# Reading a nanobody interface on a DUF2625 protein, one swap at a time

The target is a DUF2625 domain-containing protein from Eubacteriales, and the binder is a nanobody. The chemical problem is a mixed surface. Oily side chains from helices and loops lie close to lysines, and a stretch of loop offers its backbone for hydrogen bonding. A binder has to cover the grease without stranding a charge in it, and still answer the polar groups around it. Nothing here was measured at a bench: the structures, the contacts and the effects on binding are all computed predictions.

Target sequence: MWQQLLELFEKADRPIKISEGDYTRGVYEINEIGASPESVLGAVIVNSCGIVFDNWVFVIGQSSGNYGILNFSEKMNYDSNGLLVVATDIVGGVFALNMGRFAEDQGMVWYFAPDTLEWESLEMKYSGFIAWLTQGDLSGYYSSMKWTDWRKDAESVSFGEGILIYPYLWAKECNIETASKTVVPLSEILRKNDDFSKKFGY

Starting nanobody: EVQLVESGGGLVQAGGSLRLSCAASGSDFSIPEVRWYRQAPGKQRELVASIEMDGDTDYVDSVKGRFTISRDNAENTLYLQMNSLKPEDTAVYYCWDSVRYSPGGHYWGQGTQVTVSS

Predicted complex (target, then binder):
Amino acid sequence: MWQQLLELFEKADRPIKISEGDYTRGVYEINEIGASPESVLGAVIVNSCGIVFDNWVFVIGQSSGNYGILNFSEKMNYDSNGLLVVATDIVGGVFALNMGRFAEDQGMVWYFAPDTLEWESLEMKYSGFIAWLTQGDLSGYYSSMKWTDWRKDAESVSFGEGILIYPYLWAKECNIETASKTVVPLSEILRKNDDFSKKFGY
Amino acid sequence: EVQLVESGGGLVQAGGSLRLSCAASGSDFSIPEVRWYRQAPGKQRELVASIEMDGDTDYVDSVKGRFTISRDNAENTLYLQMNSLKPEDTAVYYCWDSVRYSPGGHYWGQGTQVTVSS
Repeated sequence: MWQQLLELFEKADRPIKISEGDYTRGVYEINEIGASPESVLGAVIVNSCGIVFDNWVFVIGQSSGNYGILNFSEKMNYDSNGLLVVATDIVGGVFALNMGRFAEDQGMVWYFAPDTLEWESLEMKYSGFIAWLTQGDLSGYYSSMKWTDWRKDAESVSFGEGILIYPYLWAKECNIETASKTVVPLSEILRKNDDFSKKFGY
Repeated sequence: EVQLVESGGGLVQAGGSLRLSCAASGSDFSIPEVRWYRQAPGKQRELVASIEMDGDTDYVDSVKGRFTISRDNAENTLYLQMNSLKPEDTAVYYCWDSVRYSPGGHYWGQGTQVTVSS
């Protein structure tokens, strides 16, 4: 599986950055989540501490420092009940496998959108999600959340960080081109968005 | 502008067979998740079959053992072999892949009509 993923990544039209993992730790962690080593999810966790797609989407691998598949919710102070968080994006979006949080699309990837503060189903499994990150139309999907020079800003962002947009992406007054952009710990963005989501009844 | 084009539909008697094809125009076909959907008149579109990157397949119960999903990456083509067709299989059939049907961009082609007469 991992070798097939590497071949897929070589064909990508965008930068893909892999943080190498420890095999023994990776095998332990896939067993803890019940993932097969032959699955795409299992391969990503066994072979990486994470993968960055287009400097924008941060796919979670095995545990490393403050970031990892087993401890994401604790490290980010994020409620993931009934979800397995598998990726984040640079502006505070969250991708998770539905493990019971939602009645529909069990086992599929759901997205918490930072501009709506709502969860939506991507209607794709993890394998489809990885292929979409590699070759799909990310520019179209994220068109309302990107600004003219976003690549320059994104190049300096690491795992566990994000870009705080102010006024917030969900606010009526937000203009993505003129809003302030500040690199902050990702937990700050996620906590604020979770708090506001609850206040607005989403 | 890149679309999936379904073909191979038609009129067939119950117990007959059809092979549906889906062609992708443009870039290389290297899609780890692909699906066939169908929509009967007055009904919602339903998943029929899927194939994953590892070759793992899944089918809705009503077609299990009769339908086979496959793909040919060299020809950039997805197939649905439909055997032992029943009148309830009558629908427009659509192909889907995770790369071309981006979340929020819901571009369904015209599909291909399958009609099974009793």

Numbering simply runs along each chain as shown, not by an antibody scheme.

In the starting model, the nanobody's first loop (CDR1) placed Pro32, Glu33 and Arg35 near the target's Ala131, Lys125 and Glu123. In CDR2, Glu52 formed a salt bridge with target Lys125, and Met53 sat among Met1, Gln4, Leu5 and Val40. CDR3 covered Leu122, Met124, Trp132 and Tyr141, largely through Pro103 and its neighbors. Each trial below altered the best design so far, and a swap was carried forward only if the result scored higher.

## 1. R35A

This swap in CDR1 was expected to hurt binding badly, so Arg35 stayed. The Arg35 side chain had hydrogen-bonded to the backbone of the target's Glu123. With Ala35 the model could not settle on a trustworthy placement for the residue, so there were no new contacts to read. A likely reason is that alanine's small, nonpolar side chain cannot make that hydrogen bond.

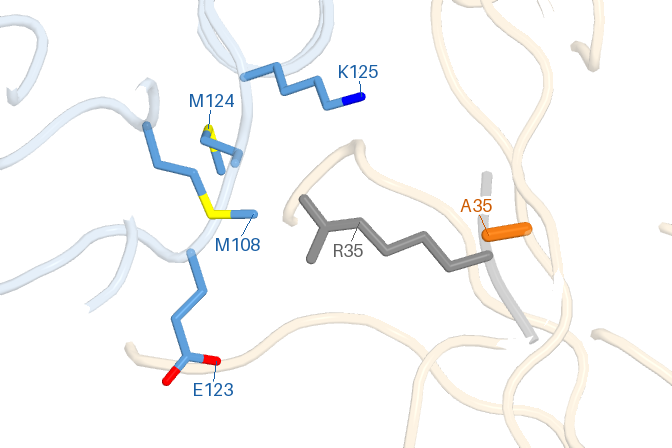
Close-up of R35A with target residues Met108, Glu123, Met124 and Lys125; the old side chain is gray, the new one orange and the target's residues blue. Throughout, dashed lines are the polar contacts of just the one model drawn; the discussion ignores those that don't recur across predictions.

## 2. I31F + S98P

This pair, one swap in CDR1 and one in CDR3, was superior by the score and became the best design so far. Neither Ile31 nor Phe31 held a steady contact in these two models. Ser98 had touched the target's Met124 and Gly128 and hydrogen-bonded to the Gly128 backbone. Pro98 kept the touch but gave up the bond, while the binder's Tyr101 gained contact with Met124. Proline's rigidity may have steadied the loop, but the swaps came together and the gain can't be assigned to either.

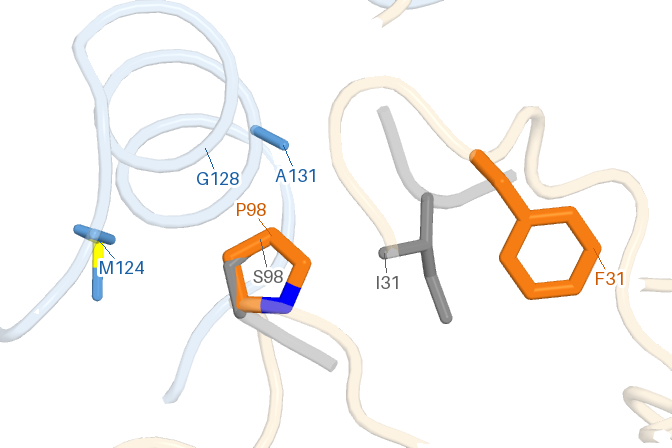
Close-up of I31F + S98P with target residues Met124, Gly128 and Ala131.

## 3. E33M + V99L

The model judged this pair, in CDR1 and CDR3, less likely to bind, and both positions reverted. Glu33 had lain against the target's Lys125 and hydrogen-bonded to its backbone; Met33 turned to Met124 and Gly128 instead. Val99 had touched Ala131 and Gln135, while Leu99 kept only Gln135. The salt bridge from the binder's Glu52 to Lys125 also disappeared. Losing acidic character beside a lysine is a plausible cost, though this trial could not separate it from the change at 99.

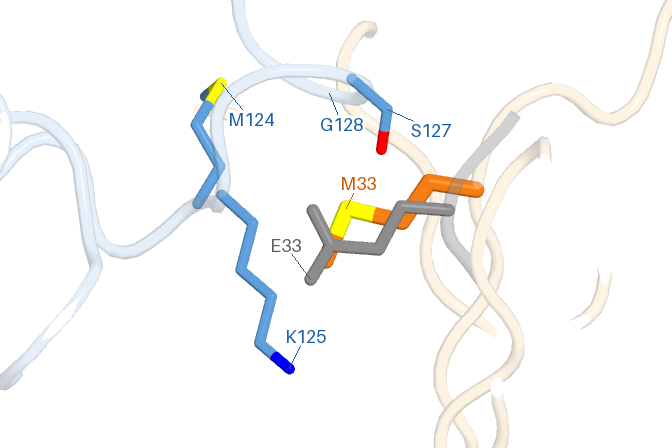
Close-up of E33M, from the E33M + V99L trial, with target residues Met124, Lys125, Ser127 and Gly128.

## 4. Y101L

This single CDR3 swap scored far above the best design so far and replaced it. Tyr101 had packed against the target's Leu122, Met124, Trp132 and Tyr141, with a hydrogen bond from its own backbone to Trp132. Leu101 covered the same four residues, though that backbone bond was absent from this model. Elsewhere, the binder's His106 gained a hydrogen bond to the backbone of Leu122. Perhaps a smaller, wholly nonpolar side chain simply suits this oily cluster better than a bulky phenol.

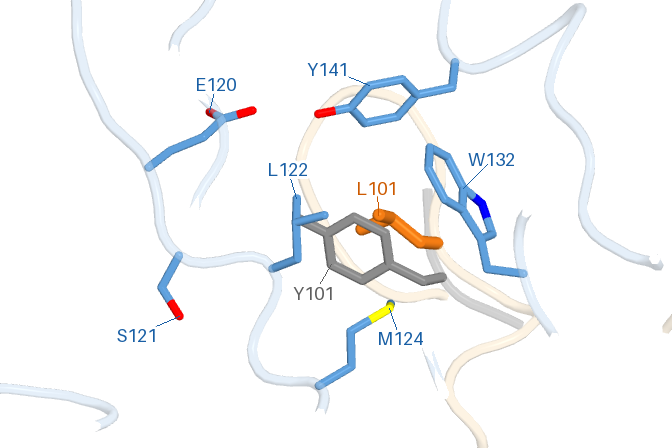
Close-up of Y101L with target residues Glu120, Ser121, Leu122, Met124, Trp132 and Tyr141.

## 5. D28E + F31I

Together these CDR1 swaps were inferior by a wide margin, and neither was kept. Asp28 had made a salt bridge with the target's Lys11 and a backbone hydrogen bond to Gln135; Glu28 kept only the salt bridge. By this stage Phe31 was reaching Leu5, Leu8, Val40, Ser127 and Ala131, whereas Ile31 touched Ala131 alone. Two CDR2 contacts went as well, Glu52 with Lys125 and Met53 with Val40. The smaller isoleucine probably covered too little of the oily surface, but the share owed to D28E is unknown.

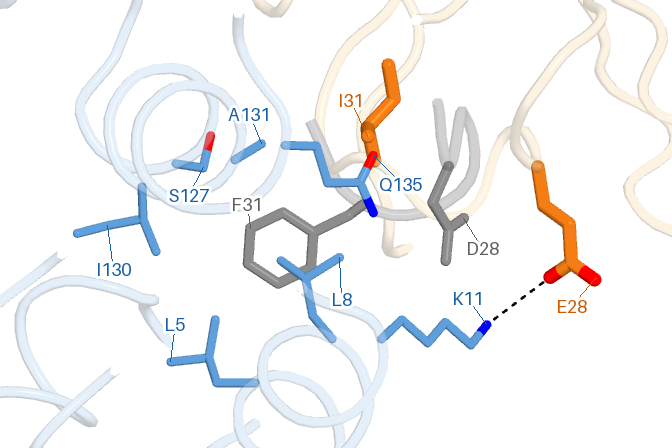
Close-up of D28E + F31I with target residues Leu5, Leu8, Lys11, Ser127, Ile130, Ala131 and Gln135.

## 6. R35K + S102Y

This pair, in CDR1 and CDR3, was predicted to hurt severely, so Arg35 and Ser102 remained. Lys35 still hydrogen-bonded to the backbone of the target's Glu123, just as Arg35 had. At 102, serine and tyrosine alike made only marginal contact with Tyr141. The binder's Glu52 even gained a hydrogen bond to Ser127, while Phe31 lost Ser127 and Met53 lost Val40. Those modest losses don't readily explain so large a drop, and the two swaps were not tested apart.

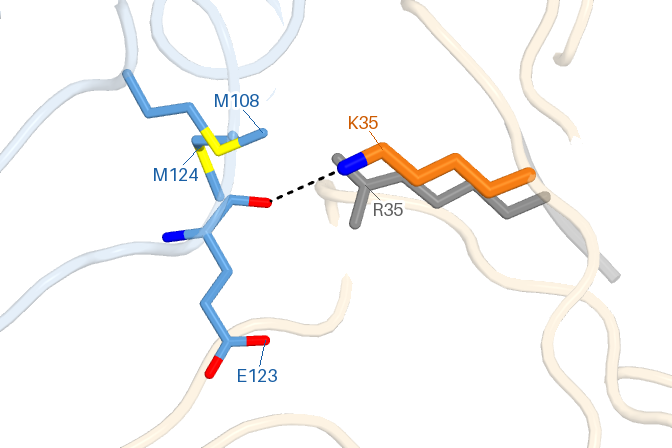
Close-up of R35K, from the R35K + S102Y trial, with target residues Met108, Glu123 and Met124.

## 7. H106S

Near the end of CDR3, this swap left the design far less likely to bind, by the model, and His106 was retained. The His106 side chain had hydrogen-bonded to the backbone of the target's Leu122. Ser106 found no lasting contact, and the binder's Leu101 lost its touch on Tyr141. Serine can hydrogen-bond too, but it is much shorter, so it probably failed to reach.

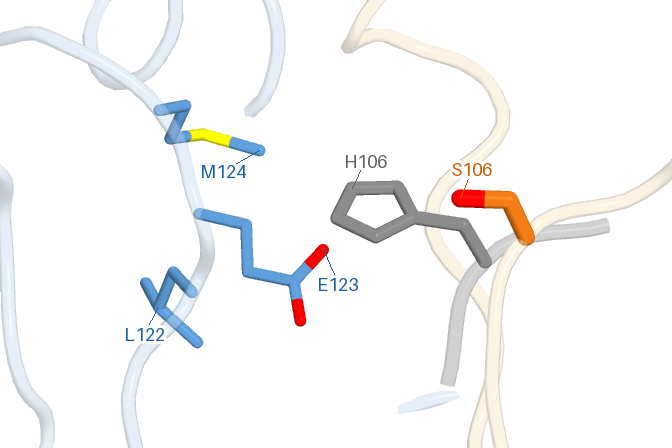
Close-up of H106S with target residues Leu122, Glu123 and Met124.

## 8. D28N

Removing the charge at this CDR1 position made essentially no difference to the score, and the best design so far kept Asp28. The salt bridge to the target's Lys11 and the backbone hydrogen bond to Gln135 both vanished, leaving Asn28 grazing Leu8 and Gln135. His106 picked up contact with Glu123, which may have offset some of the loss. The salt bridge probably contributed little, as charge pairs at a watery surface often do.

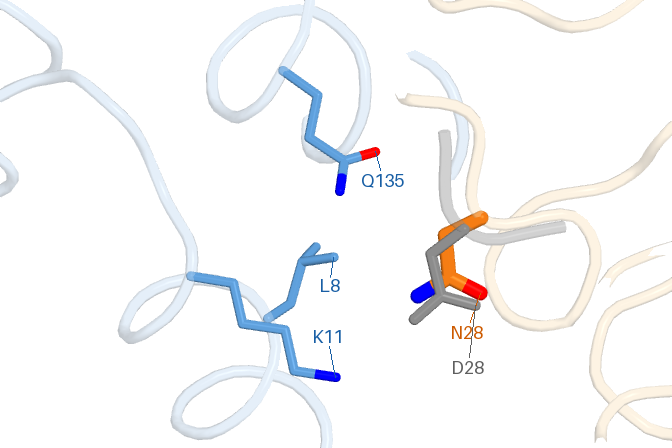
Close-up of D28N with target residues Leu8, Lys11 and Gln135.

## 9. V99L

Tried alone in CDR3, this swap scored below the best design so far, and Val99 stayed. Val99 had touched the target's Ala131 and Gln135; Leu99 touched those plus Trp132 and Gly136. His106 also gained Glu123. Against that, Phe31 lost Ser127, Glu52 lost Lys125 and Leu101 lost Met124. The bulkier leucine may have won local contact at the expense of the fit elsewhere.

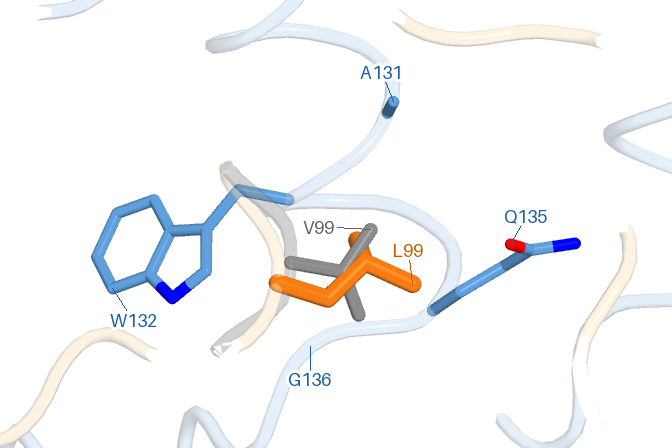
Close-up of V99L with target residues Ala131, Trp132, Gln135 and Gly136.

## 10. R35H

Histidine at this CDR1 position was expected to hurt, so Arg35 was again retained. Its hydrogen bond to the backbone of the target's Glu123 gave way to glancing contact with Met108, Glu123 and Met124, and the whole modelled pose shifted. Glu33 gained hydrogen bonds to Ser127 and to the backbones of Lys125 and Gly128, but Phe31 lost Leu5, Leu8 and Ser127. Histidine is shorter than arginine, which may be why the original bond was not kept.

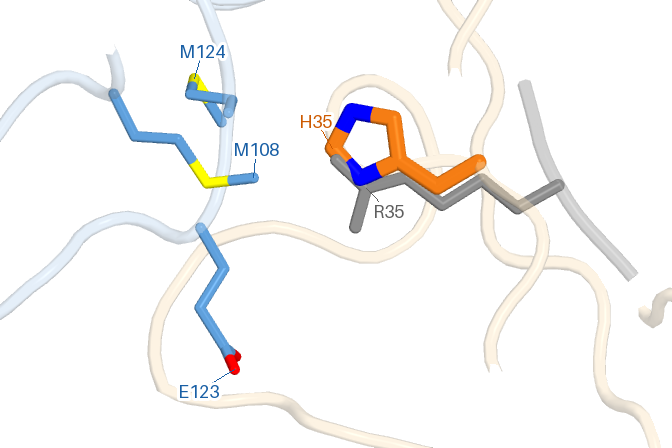
Close-up of R35H with target residues Met108, Glu123 and Met124.

## 11. P103V

This CDR3 swap was superior by the score, and Val103 was carried forward in the new best design so far. Pro103 had touched the target's Gly140 and Tyr141, and Val103 kept only Gly140. Next door, however, the binder's Ser102 gained both contact and a hydrogen bond with Asp137, and His106 gained contact with Glu123. The benefit may therefore have come through the neighbors, since valine lacks proline's ring and leaves the chain freer to adjust.

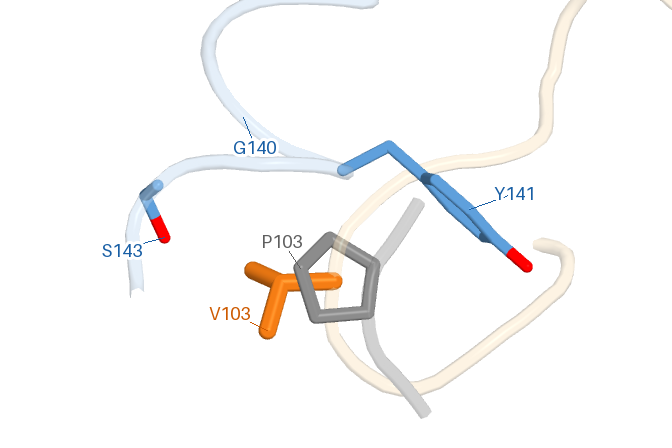
Close-up of P103V with target residues Gly140, Tyr141 and Ser143.

## 12. S27D

Placing an acid at the start of CDR1 gave a design inferior by the score, and Ser27 stayed. Ser27 had only brushed the target's Gln135, and Asp27 held no steady contact at all. So slight a change in contacts does not account for the drop. One possibility is repulsion between the new negative charge and Asp28 beside it.

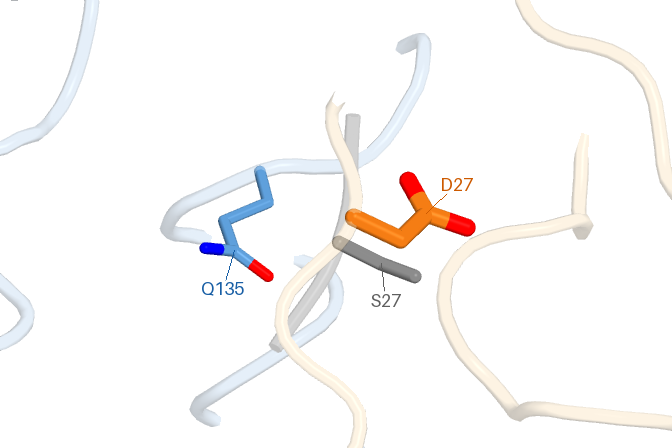
Close-up of S27D with target residue Gln135.

## 13. D28R

Reversing the charge at this CDR1 position was predicted to make binding worse, and Asp28 was kept. The salt bridge to the target's Lys11 and the backbone hydrogen bond to Gln135 were both lost, with Arg28 just grazing Gln135. Asparagine had lost the same two bonds at no clear cost, so the likelier problem is a positive charge placed near a lysine.

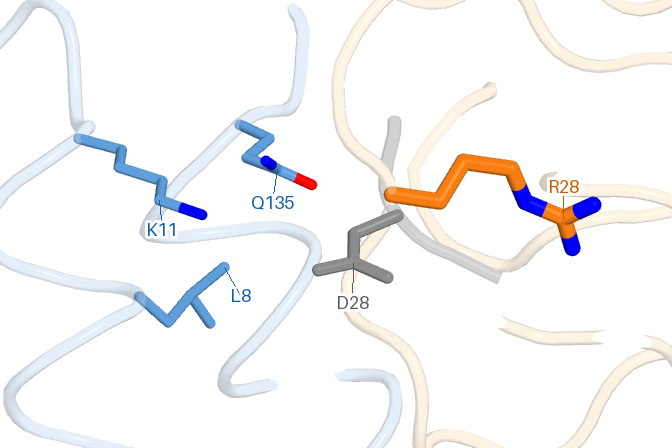
Close-up of D28R with target residues Leu8, Lys11 and Gln135.

## 14. L101I

This subtle CDR3 swap scored far below the best design so far, and Leu101 remained. By now Leu101 packed on the target's Leu122, Met124, Trp132 and Tyr141 and had a backbone hydrogen bond to Trp132. Ile101 reproduced all of it. Val103 even gained Tyr141, but Ser102 lost its contact and hydrogen bond with Asp137. Isoleucine is as oily as leucine but branches closer to the backbone, so shape may be what counted.

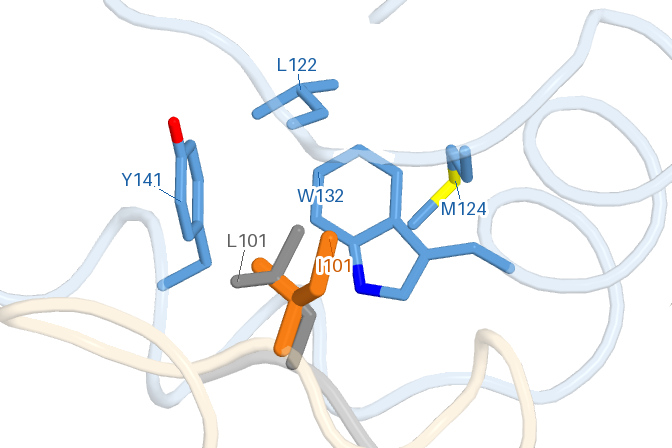
Close-up of L101I with target residues Leu122, Met124, Trp132 and Tyr141.

## 15. L101F

An aromatic ring at the same CDR3 position was also less likely to bind, by the model, and it was not adopted. Phe101 kept every contact listed for Leu101, including the backbone hydrogen bond to the target's Trp132, and Ser102 gained a hydrogen bond to the backbone of Tyr141. The contacts alone would not have predicted a loss. The ring's extra bulk may fit less comfortably.

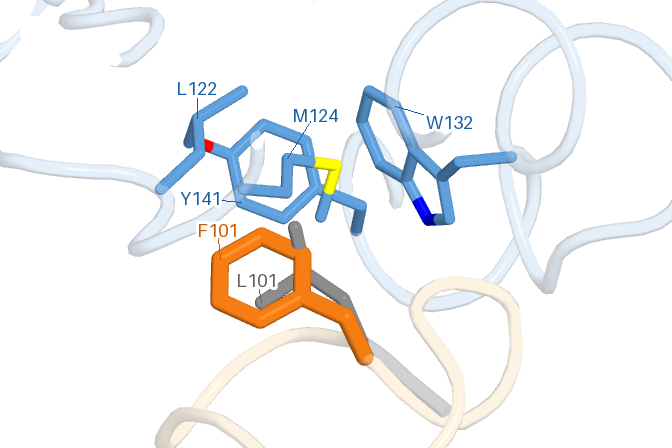
Close-up of L101F with target residues Leu122, Met124, Trp132 and Tyr141.

## 16. L101E

Glutamate here was expected to hurt binding greatly, and Leu101 stayed. Where leucine had packed among the target's Leu122, Met124, Trp132 and Tyr141, the model gave no reliable placement for Glu101. A negative charge is costly to bury among oily and aromatic side chains, which is the probable reason.

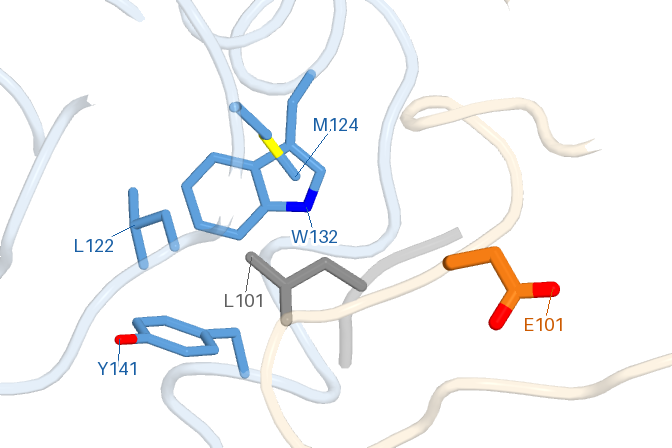
Close-up of L101E with target residues Leu122, Met124, Trp132 and Tyr141.

## 17. L101K

The opposite charge was likewise far inferior by the score, so Leu101 was kept. Lys101 still touched the target's Leu122, Met124 and Trp132, but it lost Tyr141 and the backbone hydrogen bond to Trp132. Ser102 lost Asp137, and Val103 exchanged Gly140 for Tyr141. As with glutamate, a charged group probably sits poorly in this greasy setting.

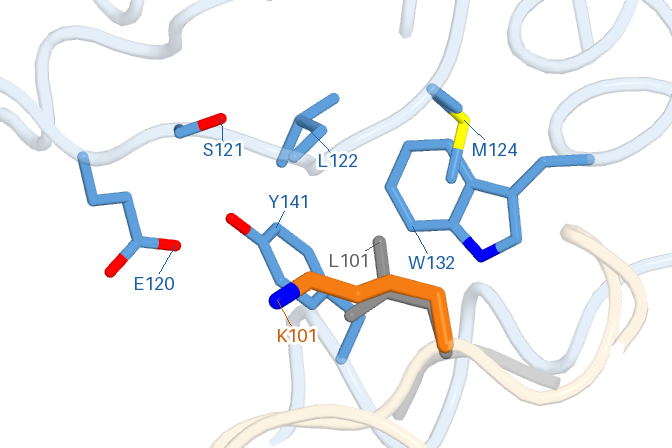
Close-up of L101K with target residues Leu122, Met124, Trp132 and Tyr141.

## The best design overall

The best design was the one that emerged from the P103V trial. It carries I31F, S98P, Y101L and P103V, and is predicted to be a far better binder than the starting nanobody.

Final sequence: EVQLVESGGGLVQAGGSLRLSCAASGSDFSFPEVRWYRQAPGKQRELVASIEMDGDTDYVDSVKGRFTISRDNAENTLYLQMNSLKPEDTAVYYCWDPVRLSVGGHYWGQGTQVTVSS

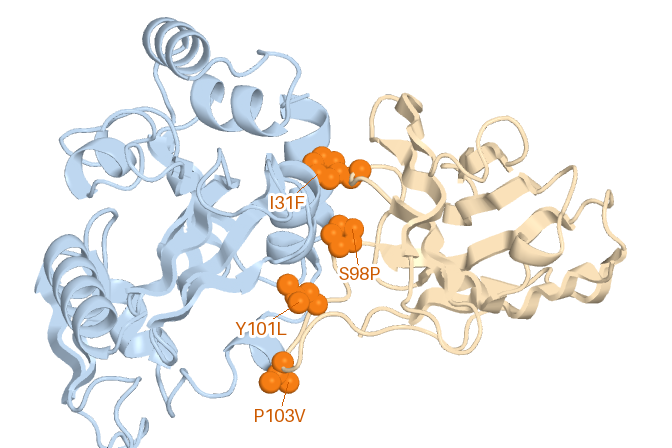
The whole final complex, with the target pale blue, the binder pale orange and the side chains that differ from the start shown as orange spheres.

## What this target wants from a binder

The predictions favor a leucine at binder position 101, set among the target's Leu122, Met124, Trp132 and Tyr141. Tyrosine, phenylalanine and isoleucine all scored lower there despite similar contacts, so oiliness alone is not enough. Either charge is best avoided.

Around that center, the predictions favor side chains that can hydrogen-bond to the target's backbone. Arg35 reaches Glu123, and both alanine and histidine did worse; lysine failed only alongside S102Y, so its own effect is unsettled. His106 reaches Leu122, and serine was a poor substitute.

Val99 is preferred to the larger leucine near Ala131 and Gln135. Val103 is preferred to proline, perhaps because it lets Ser102 meet Asp137. Phe31 offers broad cover over Leu5, Leu8, Val40 and Ala131, and Pro98 sits against Met124 and Gly128, but both were only tested in pairs, so their separate worth is uncertain.

Near the lysines, avoid adding positive charge. At 28, aspartate and asparagine scored alike, while arginine did worse. Glu33 and Glu52 both pair with Lys125 in the final model; replacing Glu33 was tried only together with V99L, and Glu52 was never varied. Acid is not welcome everywhere in CDR1, though, since S27D also scored lower.

The broader lesson is that counting contacts is not enough. Several swaps kept or even added contacts and still scored worse, so size, shape and the effect on neighboring residues deserve equal attention.